Interviewer: The target is a DUF11 domain-containing protein from Balneolaceae: MKHLFFLTVLLLSSAAVVTAQDAAVSSELKAYLITVDENGNENATEVTEVEPGQTIEYRLTYQNNLPEGISDLTPILPIPLEMIYQEGSADPEVSKVSLTQNEQDFQEIPITREVTLQNGEVEEQVVPASEYRRLQWVIPSLQSGESITLSARAKVIEN

The starting design is a 68-residue minibinder: MRRRPFEELDEIAQQFSLFQALKSAKGSSKAIREQIKELRKEVKERAEKNEEKFGWMLEELEEEEEEQ

Predicted structure:
Amino acid sequence: MKHLFFLTVLLLSSAAVVTAQDAAVSSELKAYLITVDENGNENATEVTEVEPGQTIEYRLTYQNNLPEGISDLTPILPIPLEMIYQEGSADPEVSKVSLTQNEQDFQEIPITREVTLQNGEVEEQVVPASEYRRLQWVIPSLQSGESITLSARAKVIEN
Amino acid sequence: MRRRPFEELDEIAQQFSLFQALKSAKGSSKAIREQIKELRKEVKERAEKNEEKFGWMLEELEEEEEEQ
Repeated sequence: MKHLFFLTVLLLSSAAVVTAQDAAVSSELKAYLITVDENGNENATEVTEVEPGQTIEYRLTYQNNLPEGISDLTPILPIPLEMIYQEGSADPEVSKVSLTQNEQDFQEIPITREVTLQNGEVEEQVVPASEYRRLQWVIPSLQSGESITLSARAKVIEN
Repeated sequence: MRRRPFEELDEIAQQFSLFQALKSAKGSSKAIREQIKELRKEVKERAEKNEEKFGWMLEELEEEEEEQ
């Protein structure tokens, strides 16, 4: 006599209950659609999808969950490829930016480069915000239990 | 109309931004150093799975100096 046990192995993974420990620093990134009503008042609505021509405000919040302070916290906000940074919109003001051609190289604004014109003249031109790929801030101090929110705006490229 | 999700501003972008912010901070405690180590590991794994989009992050995740 041959017997074939159909073994239904229900692996109750007693996977350890992952007790998430509180992070030393918490961060949160959110995106808001900015609209202006007929009176010139701005309205911000949290969104997860965007459409061409929309102005989006990114909000990056850090919280220090430690009993001691942190010095020189240096947040970086990447600008999505389909968007263009709205110059002057960062709050606080950005310290440095990086460009598409070298995203790891942070430079103080305004950034200039030499351009050879069609007539052969060489001109220094300011690099436009459309080439900004990452924004960088320096937060000199973030005390125990303190939070800070950084923001910047970008416009979704139109097709 | 193309739908444009926030892929670059999703979890990997948040983790990478936090890693960079913490790595430059001064007076870091053991808890911060451990968080940096965990973030480096998680971001590296995700960036290797999508090198086309995120491969540029890998250079910044490497340690530049050996320290005591």

How does it sit?

Designer: Its first helix lies across the target's strands. Binder F6 and L9 gather around target Y58, while binder L18 and A21 meet target Y62. The second helix reaches target L66 and I70, and the third reaches target Q104 and R134. All structures and effects here are computed, with a prediction rather than an experiment deciding each outcome.

Interviewer: That is our first template. What happens with R3H+L9D+A21H?

Designer: Binder R3 grazes target E49, L9 rests against target Y58, P78 and P80, and A21 against target Y62, L73 and P75. The combination is strongly disfavored by the calculation. No reliable pose emerges. Charge at position 9 and bulk at 21 may both suit these nonpolar patches poorly, but their effects cannot be separated.

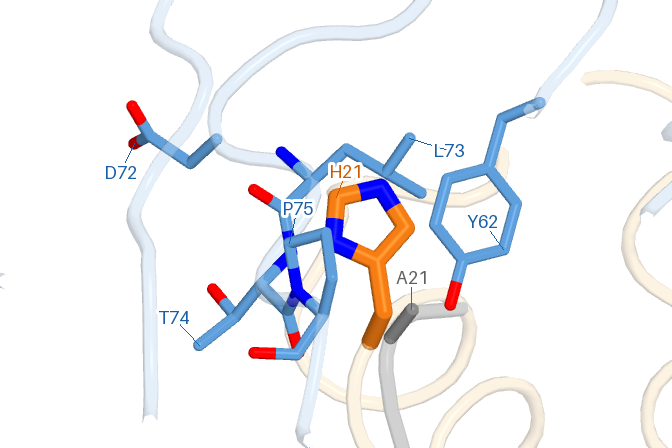
A21H is laid onto the earlier pose near target Y62, L73 and P75, with the old side chain gray, the new orange and target residues blue. Here and below, any dashes link polar atoms that lie close in one sampled model; a bond that most other predictions lack is treated as absent in the text.

Interviewer: And Q14L, in the first helix?

Designer: The glutamine touches target L29. Replacing it is predicted to be neutral. Leucine spreads across target S27, E28 and L29, so extra nonpolar contact here apparently offers little.

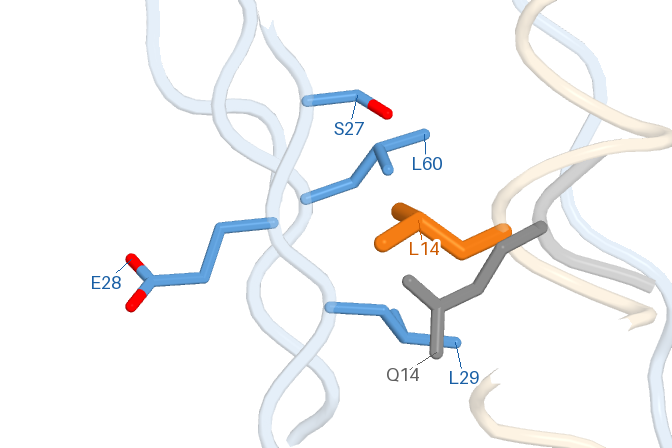
Q14L is shown beside target S27, E28 and L29.

Interviewer: What about A21I?

Designer: Besides meeting target Y62, L73 and P75, the alanine shares a backbone hydrogen bond with target T74. The variant ranks about the same. Isoleucine keeps the packing but loses that bond, and contacts gained by binder F6 and L9 may compensate.

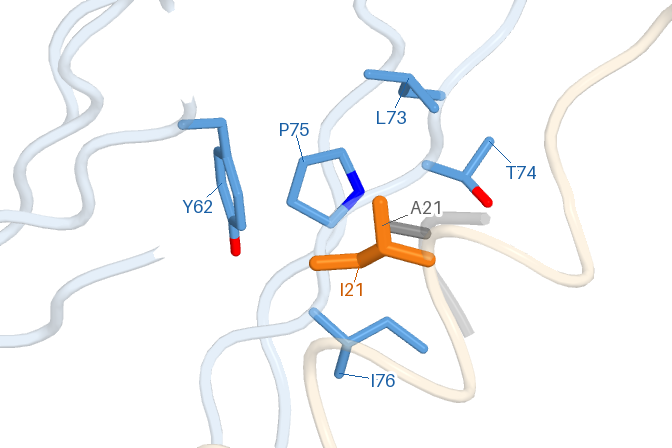
A21I appears among target Y62, L73 and P75.

Interviewer: How does A21W fare?

Designer: It replaces that same small residue beside target Y62 and P75, and it ranks worse. Tryptophan instead contacts target V25, I70, L73 and T74. The binder shifts, losing hydrogen bonds to target S71 and E68, probably because the ring needs more room than the site offers.

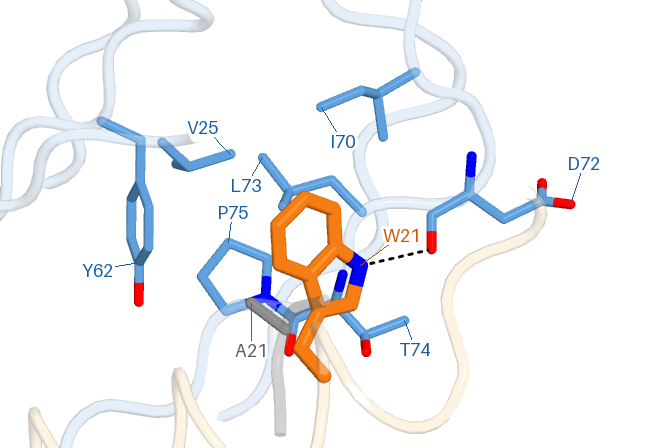
A21W is shown with target V25, Y62, I70, L73 and T74.

Interviewer: What does Q20V do next door?

Designer: Binder Q20 leans on target I76. The change is predicted to stabilize the complex, and it enters the template. Valine keeps that contact, while binder Q14 gains a hydrogen bond to the backbone of target S27. A compact hydrophobic group plausibly matches isoleucine better than a flexible amide does.

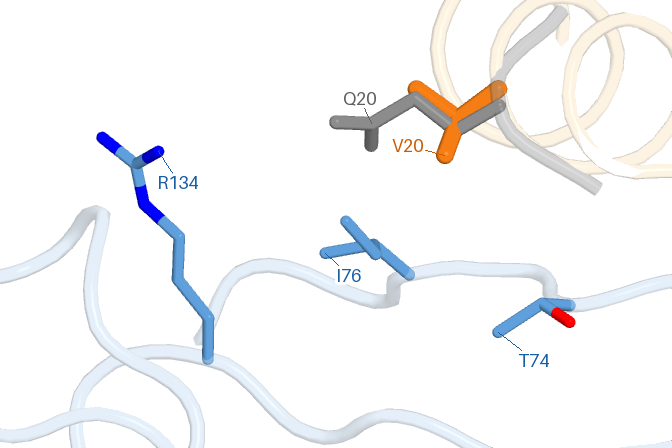
Q20V appears beside target T74, I76 and R134.

Interviewer: With V20 in place, what about L9F?

Designer: In this template the leucine contacts target Y58 and P80. Phenylalanine is computed to be favorable and is carried forward. It reaches target P78 as well, and the likely advantage is that aromatic faces fit well against tyrosine and proline rings.

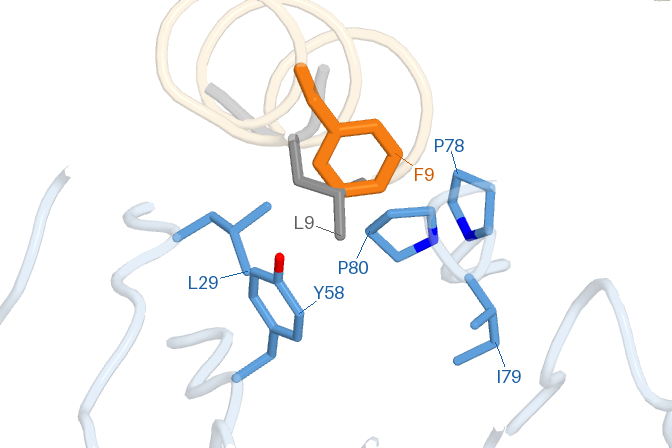
L9F is shown among target Y58, P78 and P80.

Interviewer: And A31K, in the binder's second helix?

Designer: That alanine only brushes target A24 and L66. The calculation is indifferent, so the template stays. Lysine lies against target L66, but binder F6 loses some contacts, perhaps offsetting any gain.

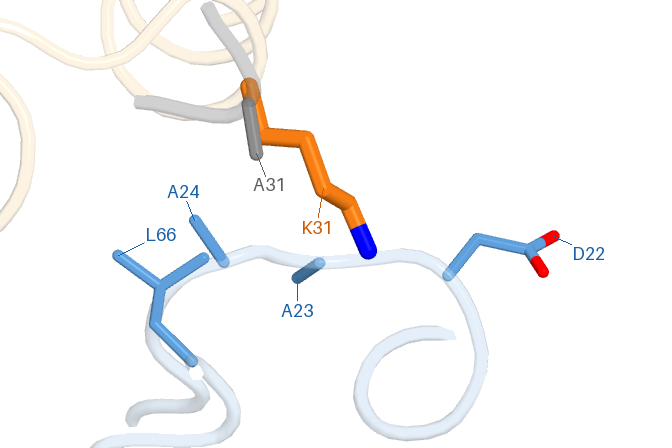
A31K appears near target D22, A24 and L66.

Interviewer: What comes of R4K+V20E+A31K?

Designer: Binder R4, in the opening loop, skims target E49, V20 covers target I76, and binder A31 is near target L66. This set ranks worse. The lysine at 4 remains peripheral, the one at 31 meets target L66, and glutamate still touches target I76. Charge against that hydrophobic residue is my suspect, though this round does not isolate it.

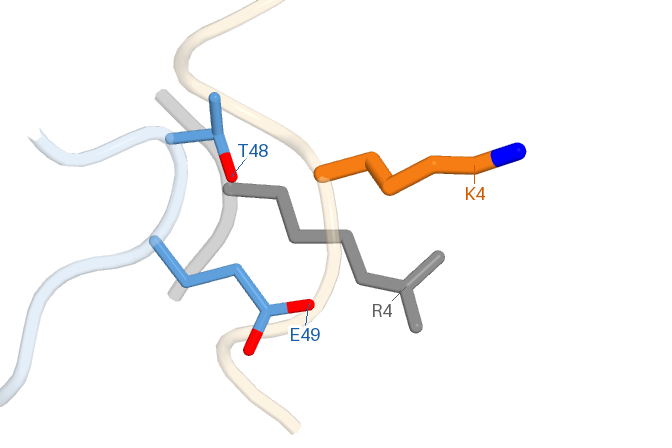
R4K is shown beside target T48 and E49.

Interviewer: How about A21R?

Designer: The alanine currently nestles against target L73 and P75. Arginine is predicted to destabilize the complex greatly. It finds no lasting partner, the pose moves, and binder Q14 loses contacts along target S27 to L29. A long, charged side chain seems unable to settle in this tight, nonpolar spot.

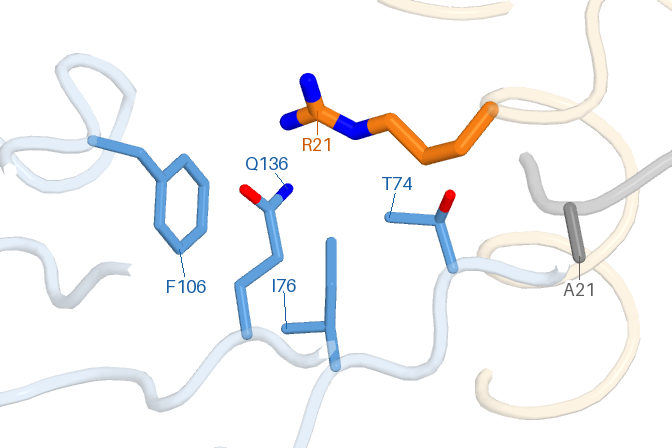
A21R, with the old binder laid onto the new pose, appears near target T74, I76, F106 and Q136.

Interviewer: What does Q14D give?

Designer: Binder Q14 runs along target S27, E28 and L29, hydrogen bonding to the backbone of L29. The ranking hardly moves. Aspartate keeps those neighbors and bonds to S27 instead, which looks like an even trade.

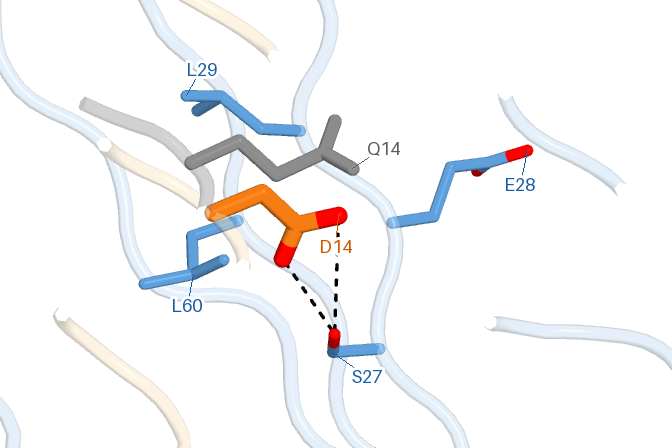
Q14D is shown with target S27, E28 and L29.

Interviewer: And the combination F6L+Q14D+A31K?

Designer: Binder F6 contacts target A31, Y58 and the stretch from V47 to V50. Binder Q14 lies along target S27 to L29, and binder A31 grazes target A24 and L66. The trio is favored by the calculation, and all three join the template.

Leucine touches target T48 and V50 and forms a backbone hydrogen bond with T48. Aspartate bonds to target S27, lysine to the backbone of target D22, and binder D10 gains a bond to target Y58. The smaller leucine may let the backbones approach. The other two changes are neutral individually, but F6L is never seen alone, so the benefit could depend on the combination.

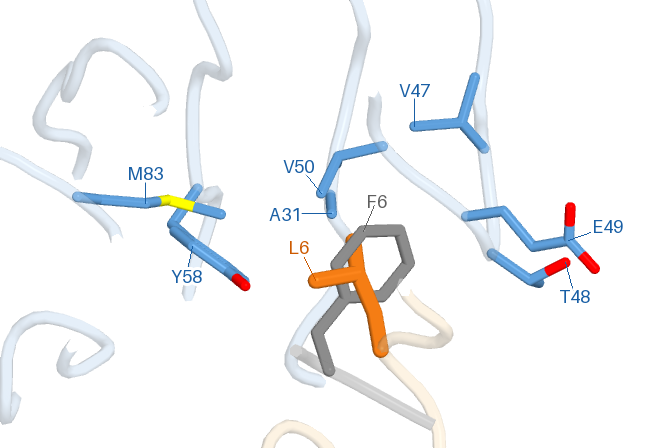
F6L appears among target T48, V50 and Y58.

Interviewer: On that template, what about S17A?

Designer: Binder S17 hydrogen bonds to the backbone of target I76, and its own backbone bonds to target Y62. Removing the hydroxyl is predicted to be neutral. Alanine makes only glancing contacts, so the interface does not explain the tolerance. Its preference for helices might compensate.

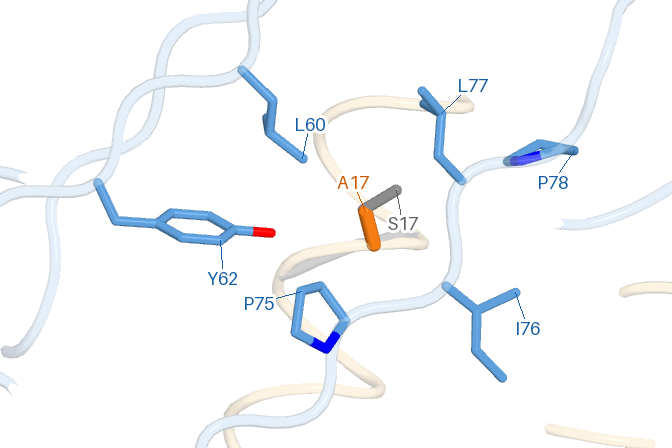
S17A is shown near target L60, Y62, P75 and I76.

Interviewer: What about R4K alone?

Designer: Binder R4 now pairs its backbone with target V50 and touches target E82. The variant ranks level with the template. Lysine preserves both interactions and the positive charge, probably making the two interchangeable here.

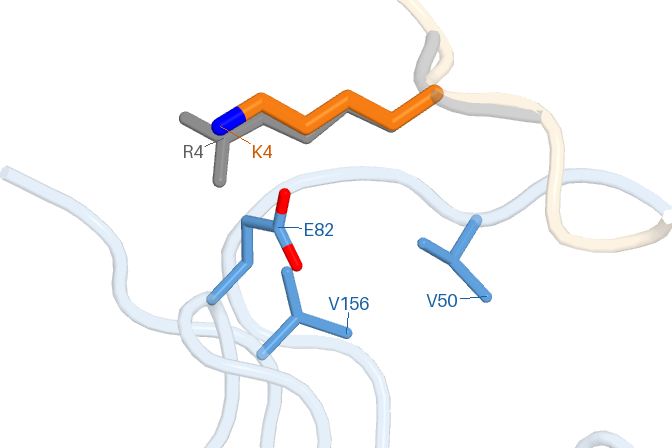
R4K appears with target V50, E82 and V156.

Interviewer: How does A21I behave in this background?

Designer: Alanine sits against target Y62, L73 and P75. This time isoleucine is computed to be unfavorable. It keeps those partners, but binder F16, S17 and I32 lose contacts with target I76, Y62 and I70, respectively. This template seems less able to absorb extra bulk than the starting design.

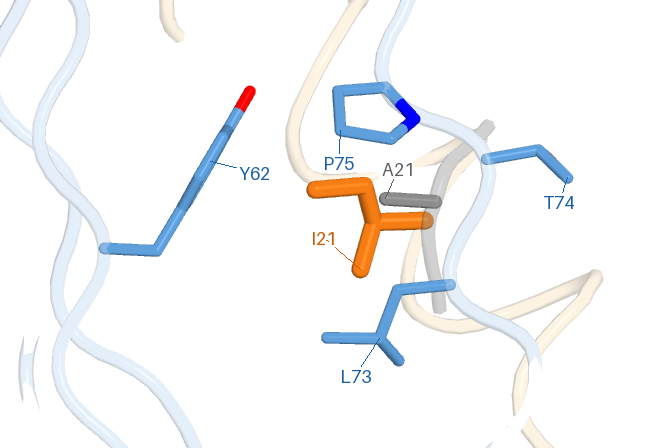
A21I is shown against target Y62, L73 and P75.

Interviewer: And F9W?

Designer: The phenylalanine spans target Y58, P78, I79 and P80. Tryptophan is predicted to be deleterious. It retains only the prolines, and binder D10 loses its bond to target Y58. The larger ring probably cannot fit both sides of the patch at once.

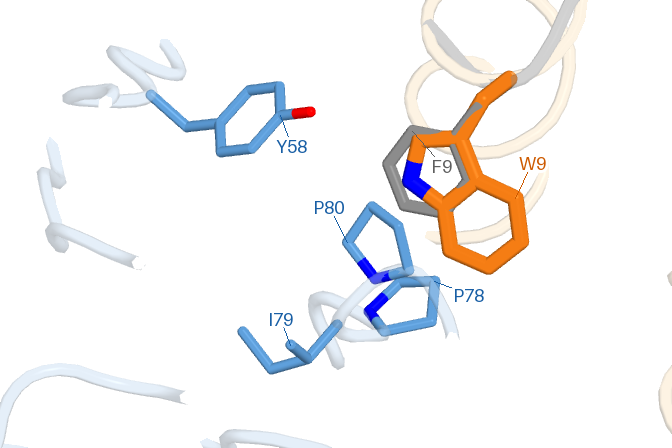
F9W appears among target Y58, P78, I79 and P80.

Interviewer: What happens with R4K+S17A+E60I?

Designer: Binder R4 meets target V50 and E82, S17 bonds to target Y62 and I76, and E60, in the third helix, just reaches target Q104. The calculation shows no clear preference. Lysine keeps the arginine's contacts, while alanine and isoleucine touch the target only lightly. That agrees with the earlier single changes and suggests position 60 contributes little.

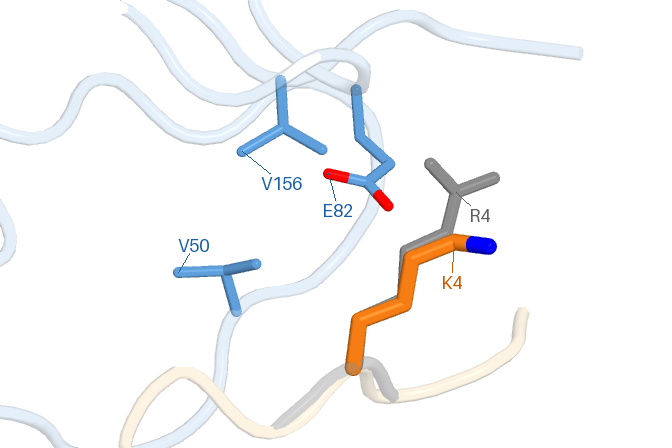
R4K is shown beside target V50, E82 and V156.

Interviewer: What about E59K, also in the third helix?

Designer: The glutamate has only a faint contact with target Q104. Reversing its charge is predicted to be neutral. Lysine is equally detached, which is presumably why the charge matters so little.

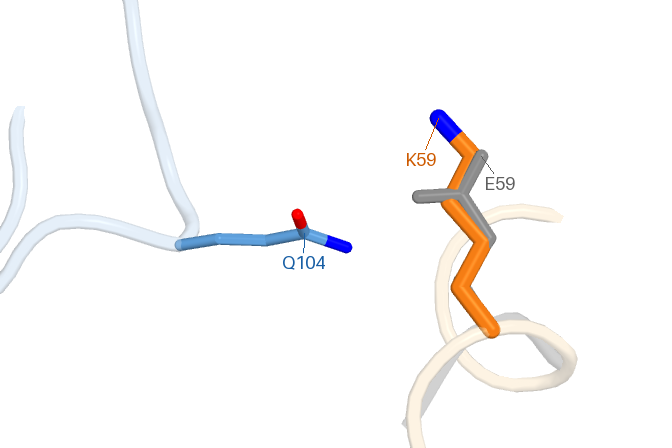
E59K appears near target Q104.

Interviewer: And E7I+F9I+A21V?

Designer: Binder E7 skims target T48, F9 covers target Y58 and P78 to P80, and A21 faces target Y62, L73 and P75. The variant ranks far worse. Binder I7 meets target E82, I9 leaves the prolines to lie on target L29 and Y58, and V21 keeps alanine's partners. Hydrogen bonds to both target tyrosines disappear. Losing the ring and crowding position 21 may both contribute, but neither is isolated.

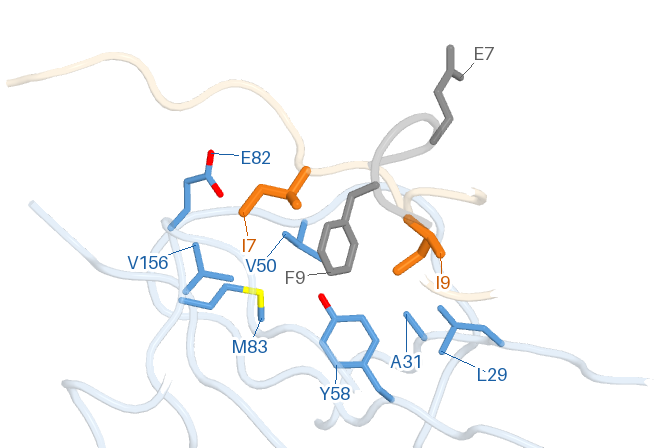
F9I and E7I, with the old binder laid onto the new pose, are shown near target L29, Y58 and E82.

Interviewer: Which design comes out best overall?

Designer: The template carrying F6L+L9F+Q14D+Q20V+A31K, which ranks far better than the start and has a confidently predicted interface: MRRRPLEEFDEIADQFSLFVALKSAKGSSKKIREQIKELRKEVKERAEKNEEKFGWMLEELEEEEEEQ

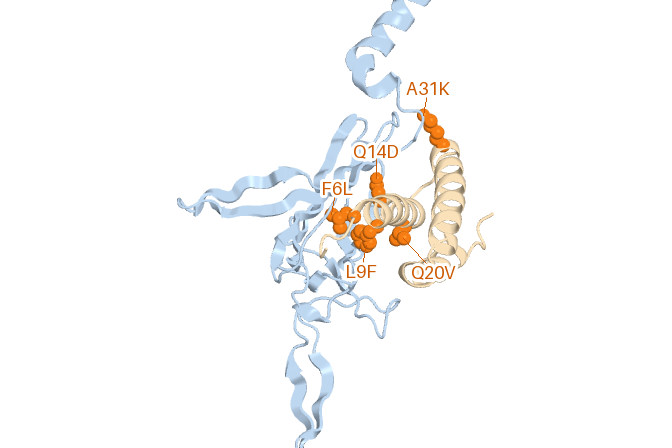
The whole final complex shows the target in pale blue, the binder in pale orange and the changed side chains as orange spheres.

Interviewer: So what does this target want from a binder?

Designer: The predictions favor a first helix with carefully sized nonpolar side chains: phenylalanine at 9 for target Y58 and the proline loop, valine at 20 for target I76, and alanine at 21 for target Y62, L73 and P75. Leucine at 6, aspartate at 14 and lysine at 31 are favored as a group. Binder L18, L22 and I32 add hydrophobic contact, and R4 and K26 add backbone hydrogen bonds, though their importance is not tested directly.

The predictions argue against bulk at binder position 21, tryptophan at 9 and, less certainly, acidic residues at 9 or 20. Positions 4, 17, 59 and 60 tolerate the substitutions tried but show no computed gain from them.